Biochemist: The target is an anti-anti-sigma factor from Lentzea, or possibly one domain of it.

Its sequence is: MSRQSDGGVSVLTARAVDHDGIAVVVVSGEIDRITENSPLDEAFFAVRQSPAGLVIDLDGVTFFGSAGINMLVAVRREAASAGVPFAVVAETRLVLRPLEVSGVDALLSVHPALPDALAALRSAQPSPR

The starting design is a 63-residue minibinder: SFYAYVASKAGLLPLLSEEDYEIFQLLLDIMHDAGKSGSEDSRIIYRRPEKVIREIIEKVEKR

Backbone model:
């Protein structure tokens, strides 16, 4: 499992976990040009498993700029193409401010906590019998 | 033509606050990356960044 680490000072972890058929990619650390492919690759892999939904949880993120925006837009596009509902967990100003000033928050379903995002995705999906 | 507008205002960039300059750079980077995709989302992605950049520049232009 290789990360594109070039010996920089950026540290990021991205791990996918399952919540009753919804894939949750939990991201911690700094999202920048060096690290952005890690959460991107995790989210793409999760979408390809045809989950009931996808959440990217940014609550543990400590740096978020254009690389983070680009990652979210790319994941949004991939999820939409696959018919996978997509939500984002973000509460800190350092994540919310770039989303607001860019207007990208209007393209996303952003929630302050994981339970809120999961509830929104479950409400938007037709229940299987 | 938006990039031509920004280029025409290059002399005002040193007048921006640190926060506004960071926002300016962020938004230009977002627009550049979105332009490479060429997708149906490009129009939505460009509207807010262009508006905010204009507002930031106009703030220092109106002395």
């Amino acid at each position: 499992m290789s990360r594109q680490s070039d010996g920089g000072v950026s540290v990021l972890t991205a791990r996918a976990v399952d919540h009753d058929g919804i894939a949750v990619v939990v991201v911690s650390g700094e999202i920048d040009r060096i690290t952005e492919n890690s959460p991107l690759d995790e989210a793409f892999f999760a979408v390809r498993q045809s989950p009931a939904g996808l959440v990217i949880d940014l609550d543990g993120v400590t740096f978020f700029g254009s690389a983070g925006i680009n990652m979210l837009v790319a994941v949004r596009r991939e999820a939409a193409s696959a018919g996978v509902p997509f939500a984002v967990v973000a509460e800190t100003r350092l994540v919310l401010r770039p989303l607001e000033v860019s207007g990208v928050d209007a393209l996303l379903s952003v929630h302050p906590a994981l339970p809120d995002a999961l509830a929104a995705l479950r409400s938007a999906q037709p229940s299987p019998r | 033509s938006f990039y031509a507008y920004v280029a025409s205002k290059a002399g005002l960039l040193p007048l921006l606050s640190e926060e506004d300059y960071e926002i300016f750079q962020l938004l230009l980077d977002i627009m550049h990356d979105a332009g490479k995709s060429g997708s149906e989302d490009s129009r939505i992605i460009y509207r807010r960044p262009e508006k905010v950049i204009r507002e930031i520049i106009e703030k220092v232009e109106k002395r």

What does the site look like?

Structural biologist: It is mostly helical, with nonpolar target residues such as I69, V73, P98, V101 and L107, small ones such as G65, S66, S102 and G103, and several arginines. The binder's second helix lays I23, L26, L27 and I30 on this surface, and its third adds I44, I45, R48 and P49. Binder E19 and D41 form salt bridges with target R97 and R76, respectively. Every structure and every effect on binding here comes from computation rather than measurement.

Biochemist: The first trial is S37->T + R48->P. What happens?

Structural biologist: The predicted effect is negative, so the starting design remains the parent, the best design so far. Binder S37 is a loop residue with no lasting target contact, while R48 rests on target S102 and G103. The variant cannot be placed reliably on the target. Proline may disturb the third helix, but the trial doesn't separate the two substitutions.

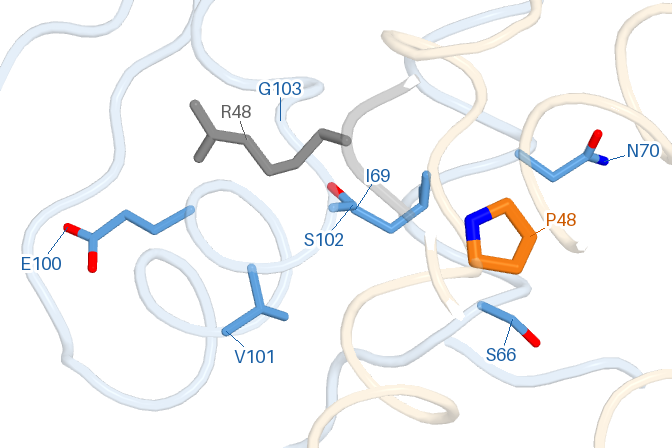
R48->P, with the variant laid onto the parent's pose, showing the old side chain in gray, the new in orange and target residues, including S102 and G103, in blue. Throughout, dashed lines are the polar contacts of just the one model drawn; the discussion ignores those that don't recur across predictions.

Biochemist: What about I44->H, in the third helix?

Structural biologist: It is predicted to be harmless but no help, and the parent stays. Binder I44 lies against target L107, whereas histidine finds no steady partner, and the salt bridge from binder D41 to target R76 also disappears. The contacts don't explain why those losses are tolerated.

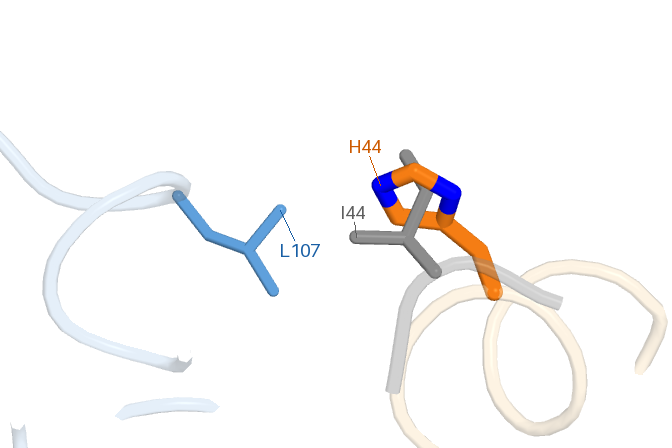
I44->H beside target L107.

Biochemist: And removing a charge from the second helix with D33->N?

Structural biologist: The predicted effect is neutral, so it isn't kept. The aspartate only grazes target N70, and the similarly sized asparagine settles against it. That closer fit apparently adds little.

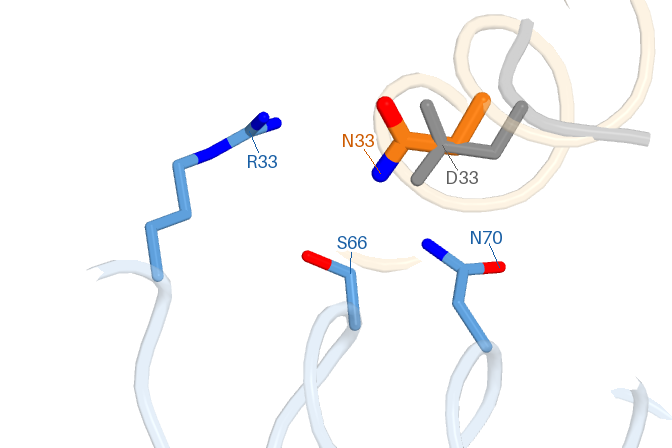
D33->N with target R33, S66 and N70.

Biochemist: How does I23->T + R48->K fare?

Structural biologist: The pair is predicted to boost binding, and this variant becomes the parent. Threonine keeps the isoleucine's contact with target V101 and adds a hydrogen bond to target R97. Lysine covers target S102 and G103 as arginine does, but also reaches V101 and hydrogen-bonds to the backbone of E100. Each offers carbon for packing alongside a polar group, which may suit this mixed surface, though neither can be credited alone.

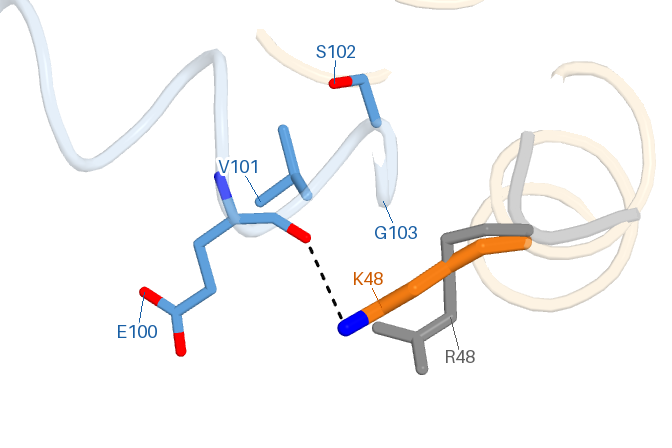
R48->K with target E100, V101, S102 and G103.

Biochemist: What does T23->Q do to that parent?

Structural biologist: The variant is expected to be a weaker binder, so threonine stays. With glutamine, the contacts with target R97 and V101 give way to an uncertain placement of the binder. Glutamine can hydrogen-bond too, but its long, flexible side chain may fit less well than a branched one.

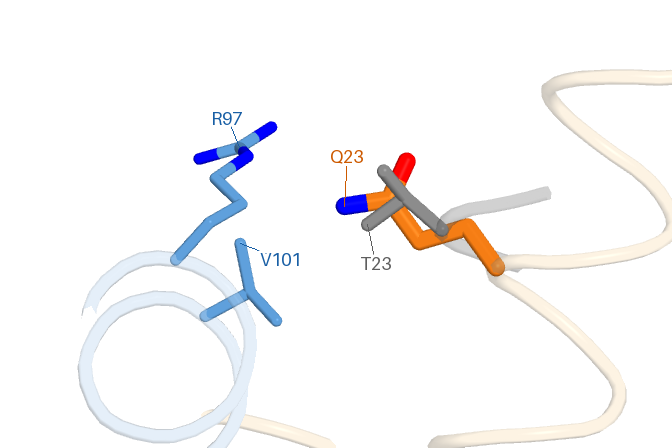
T23->Q near target R97 and V101.

Biochemist: And L27->K, a helical turn along?

Structural biologist: That is predicted to be very harmful and is dropped. Binder L27 sits on target V101 and S102, and with lysine no dependable arrangement emerges. Probably a charged group is costly to bury against valine, where nothing makes up for the water it gives up.

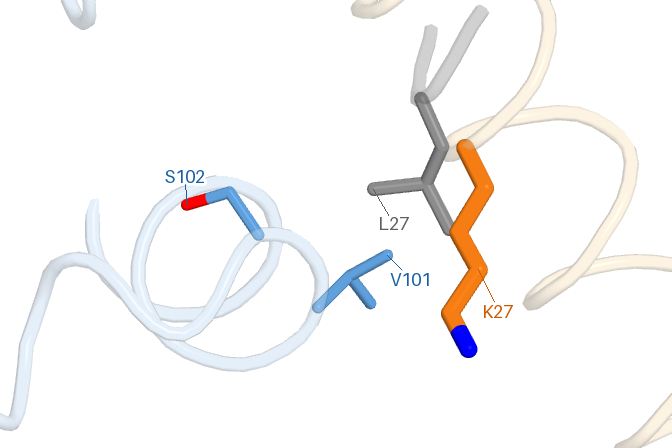
L27->K with target V101 and S102.

Biochemist: What comes of P49->S, in the third helix?

Structural biologist: The predicted effect is strongly positive, and serine is carried forward. Proline presses on target S102, while serine only brushes V101 and S102. Elsewhere, binder D41 gains contact with target L107, and binder I45 with target V104, although the hydrogen bonds from binder T23 and K48 are lost. Proline lacks the backbone hydrogen that helices use for bonding, so replacing it may let this helix settle better onto the nonpolar patch.

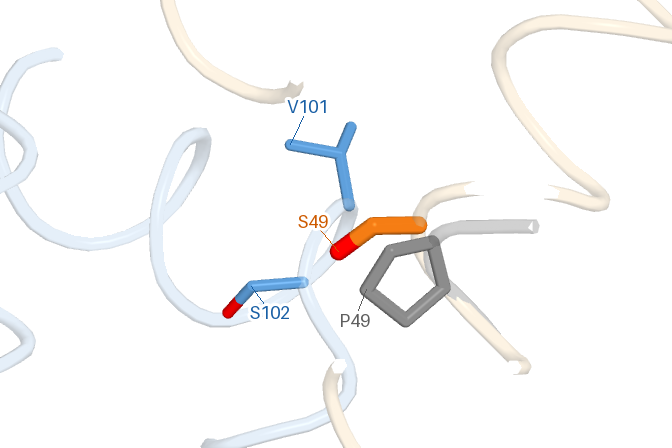
P49->S beside target V101 and S102.

Biochemist: What about E19->L + I45->M?

Structural biologist: By the model, this variant is far less likely to bind, and the parent stands. In the parent, binder E19 forms salt bridges with target R93 and R97, and binder I45 nestles against target V104 and L107. The variant has no trustworthy position. Leucine cannot pair with those charges, and methionine changes the packing shape, so either or both could be responsible.

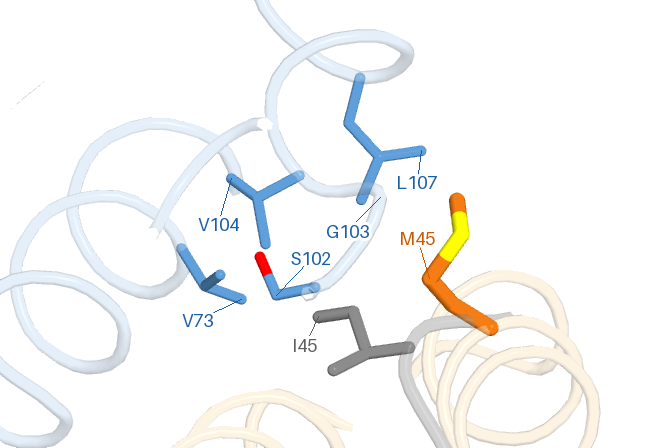
I45->M, with the variant laid onto the parent's pose, near target V73, V104 and L107.

Biochemist: How does an aromatic ring do, with L26->F?

Structural biologist: Predicted binding is about unchanged, so leucine stays. It touches target G65 and P98, and phenylalanine extends that reach to S66, I69, V101 and S102. There seems to be room for a larger nonpolar group, but touching more of the target doesn't automatically improve a design.

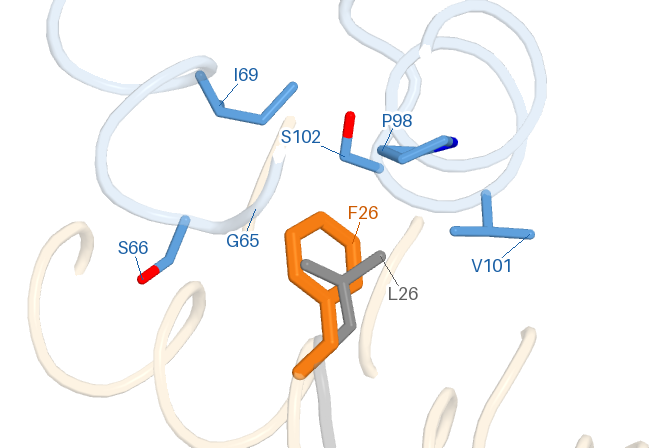
L26->F among target G65, S66, I69, P98, V101 and S102.

Biochemist: And a smaller side chain, with I30->V?

Structural biologist: This is predicted to be helpful, and V30 joins the parent. Isoleucine contacts target S66 and I69, while valine, one carbon smaller, keeps only S66. Less bulk might let the second helix sit more comfortably, but the contacts alone don't account for the gain.

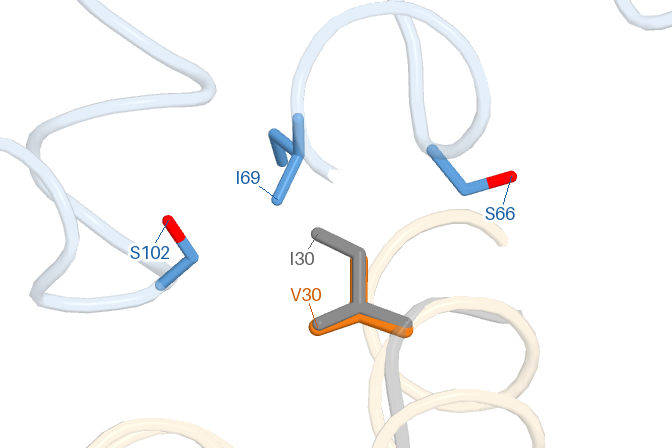
I30->V with target S66, I69 and S102.

Biochemist: What happens with E19->W?

Structural biologist: It is predicted to diminish binding and isn't adopted. In the current parent, the glutamate forms a salt bridge with target R93. Tryptophan gives that up and leans on target R97 instead. An aromatic ring can lie against arginine, but a complementary charge appears to be worth more here.

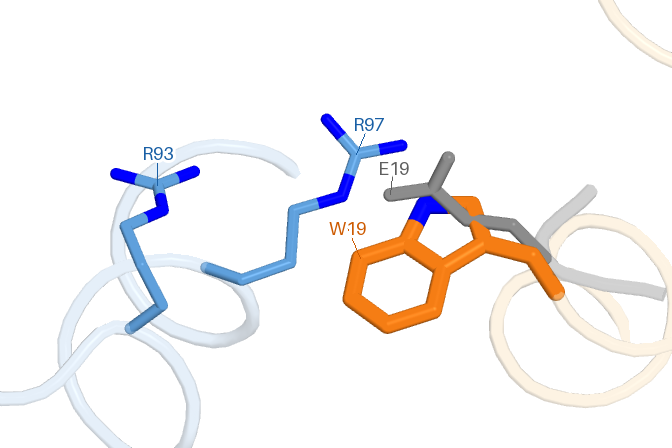
E19->W near target R93 and R97.

Biochemist: What does reversing a charge with D29->R do?

Structural biologist: It is predicted to be harmless, with no gain to displace the parent. Binder D29 only skims target R33 and S66, and arginine just skims S66. The position probably lies too far toward the rim for its charge to matter much.

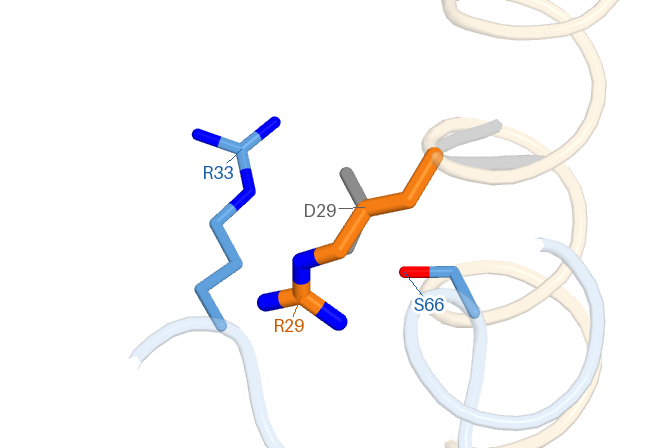
D29->R with target R33 and S66.

Biochemist: And D33->S?

Structural biologist: The predicted effect is neutral, and aspartate remains. In this parent, binder D33 forms a salt bridge with target R33 and both touches and hydrogen-bonds to target N70. Serine retains only the hydrogen bond, while binder V30 picks up target I69. Together with the asparagine trial, this suggests that the charge here is dispensable.

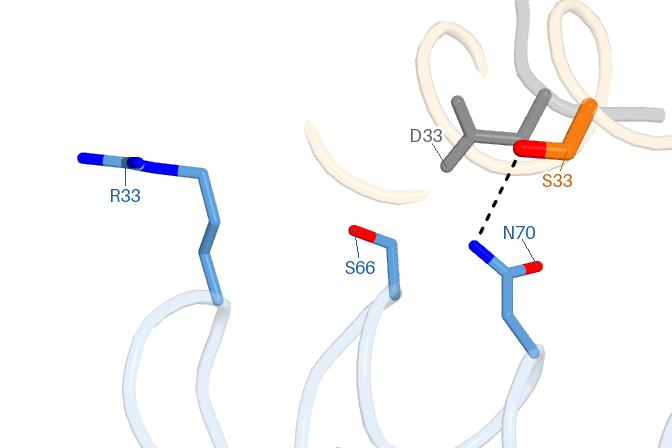
D33->S beside target R33, S66 and N70.

Biochemist: How about the same exchange in the third helix, D41->S?

Structural biologist: Here the predicted effect is negative, so the parent is retained. Serine still touches target L107 but loses the salt bridge to target R76, and the bridge from binder D33 to target R33 goes too. The acid seems useful, though the R76 bridge may not be the whole reason, since I44->H loses it in an earlier parent without a clear cost.

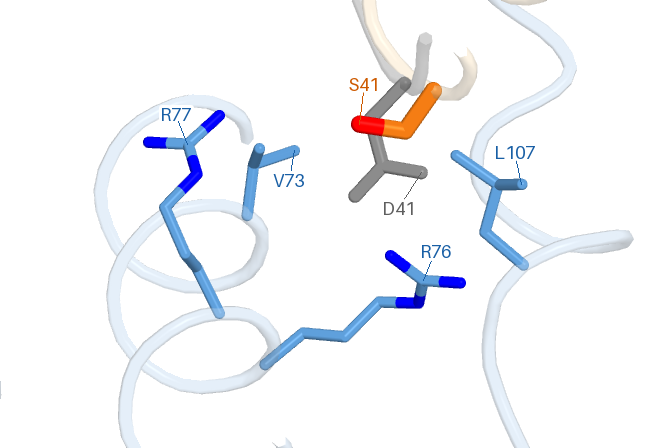
D41->S with target V73, R76, R77 and L107.

Biochemist: What is the outcome of L26->R?

Structural biologist: The variant is expected to be a much weaker binder and is discarded. Leucine lies across target G65, S66 and P98, whereas arginine leaves the binder without a convincing placement. Since phenylalanine is tolerated, the likely trouble is charge in a tightly covered spot, more than size.

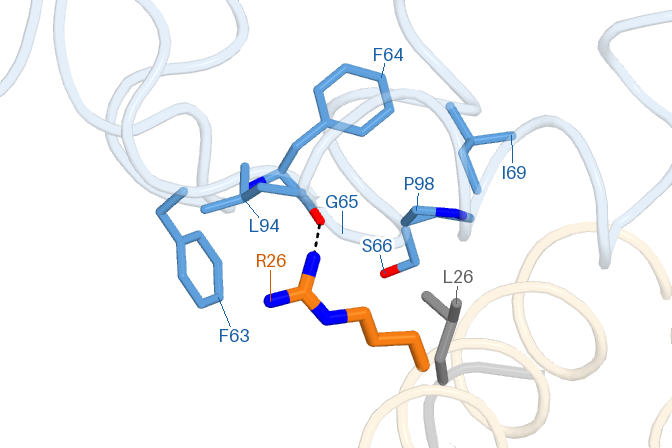
L26->R among target residues including F64, G65, S66 and P98.

Biochemist: And L27->A?

Structural biologist: It is predicted to be harmful, so leucine stays. Where leucine covers target V101 and S102, alanine hardly reaches V101. Its neighbors rearrange: binder L26 trades target S66 for V101, binder V30 gains target S102, and binder D33 swaps packing on target N70 for a hydrogen bond to S66. Binder T23 loses target V101. These shifts apparently don't make up for the missing nonpolar bulk.

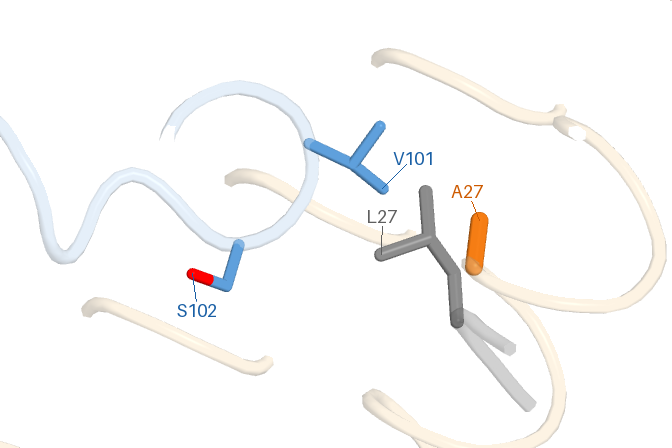
L27->A beside target V101 and S102.

Biochemist: What about K9->S + T23->A?

Structural biologist: By the model, that variant is less likely to bind, and neither substitution is kept. Binder position 9, in the first helix, has no persistent target contact with either residue. At position 23, alanine loses threonine's hold on target V101 and scarcely meets R97, although binder E19 now rests on that arginine and binder D20 forms a salt bridge with it. The lost packing is the more plausible cause, but it isn't isolated.

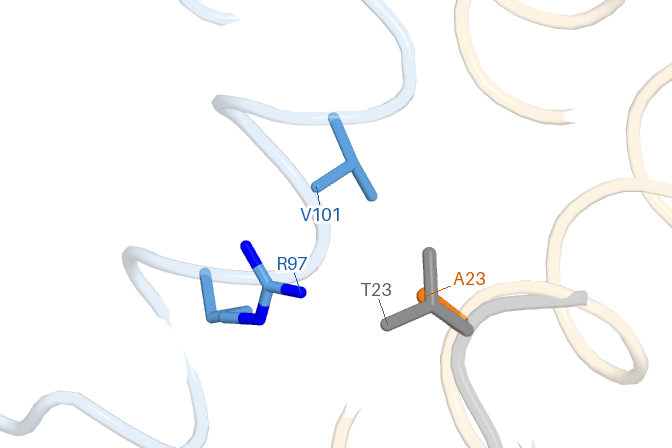
T23->A near target R97 and V101.

Biochemist: Which design comes out best overall?

Structural biologist: The one carrying I23->T + I30->V + R48->K + P49->S. It is expected to be a far stronger binder than the start, and its interface is modelled with confidence.

Its sequence is: SFYAYVASKAGLLPLLSEEDYETFQLLLDVMHDAGKSGSEDSRIIYRKSEKVIREIIEKVEKR

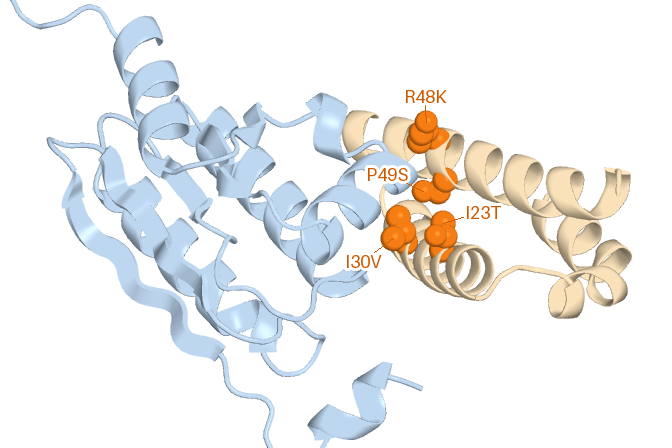
The whole final complex, with the target in pale blue, the binder in pale orange and the side chains that differ from the start as orange spheres.

Biochemist: So what does this target want from a binder?

Structural biologist: The predictions favor a nonpolar center on the binder's second helix. That means leucine or phenylalanine at 26 over target G65, S66 and P98, leucine at 27 against target V101 and S102, and valine in preference to isoleucine at 30. At 23, beside target V101, threonine does better than glutamine.

On the third helix they favor serine over proline at 49, the substitution with the largest predicted gain. In the best design, binder I44 and I45 cover the patch at target V104 and L107, though 44 tolerates histidine, and binder K48 and V52 meet target V101. Around the center, acids are preferred at binder 19 and 41, facing target R93 and R76, and binder S39 hydrogen-bonds to target R77. Binder positions 29 and 33 are more forgiving.

The predictions argue against a positive charge at 26 or 27, shrinking 27 to alanine, removing the acids at 19 and 41, and proline where the third helix meets the target.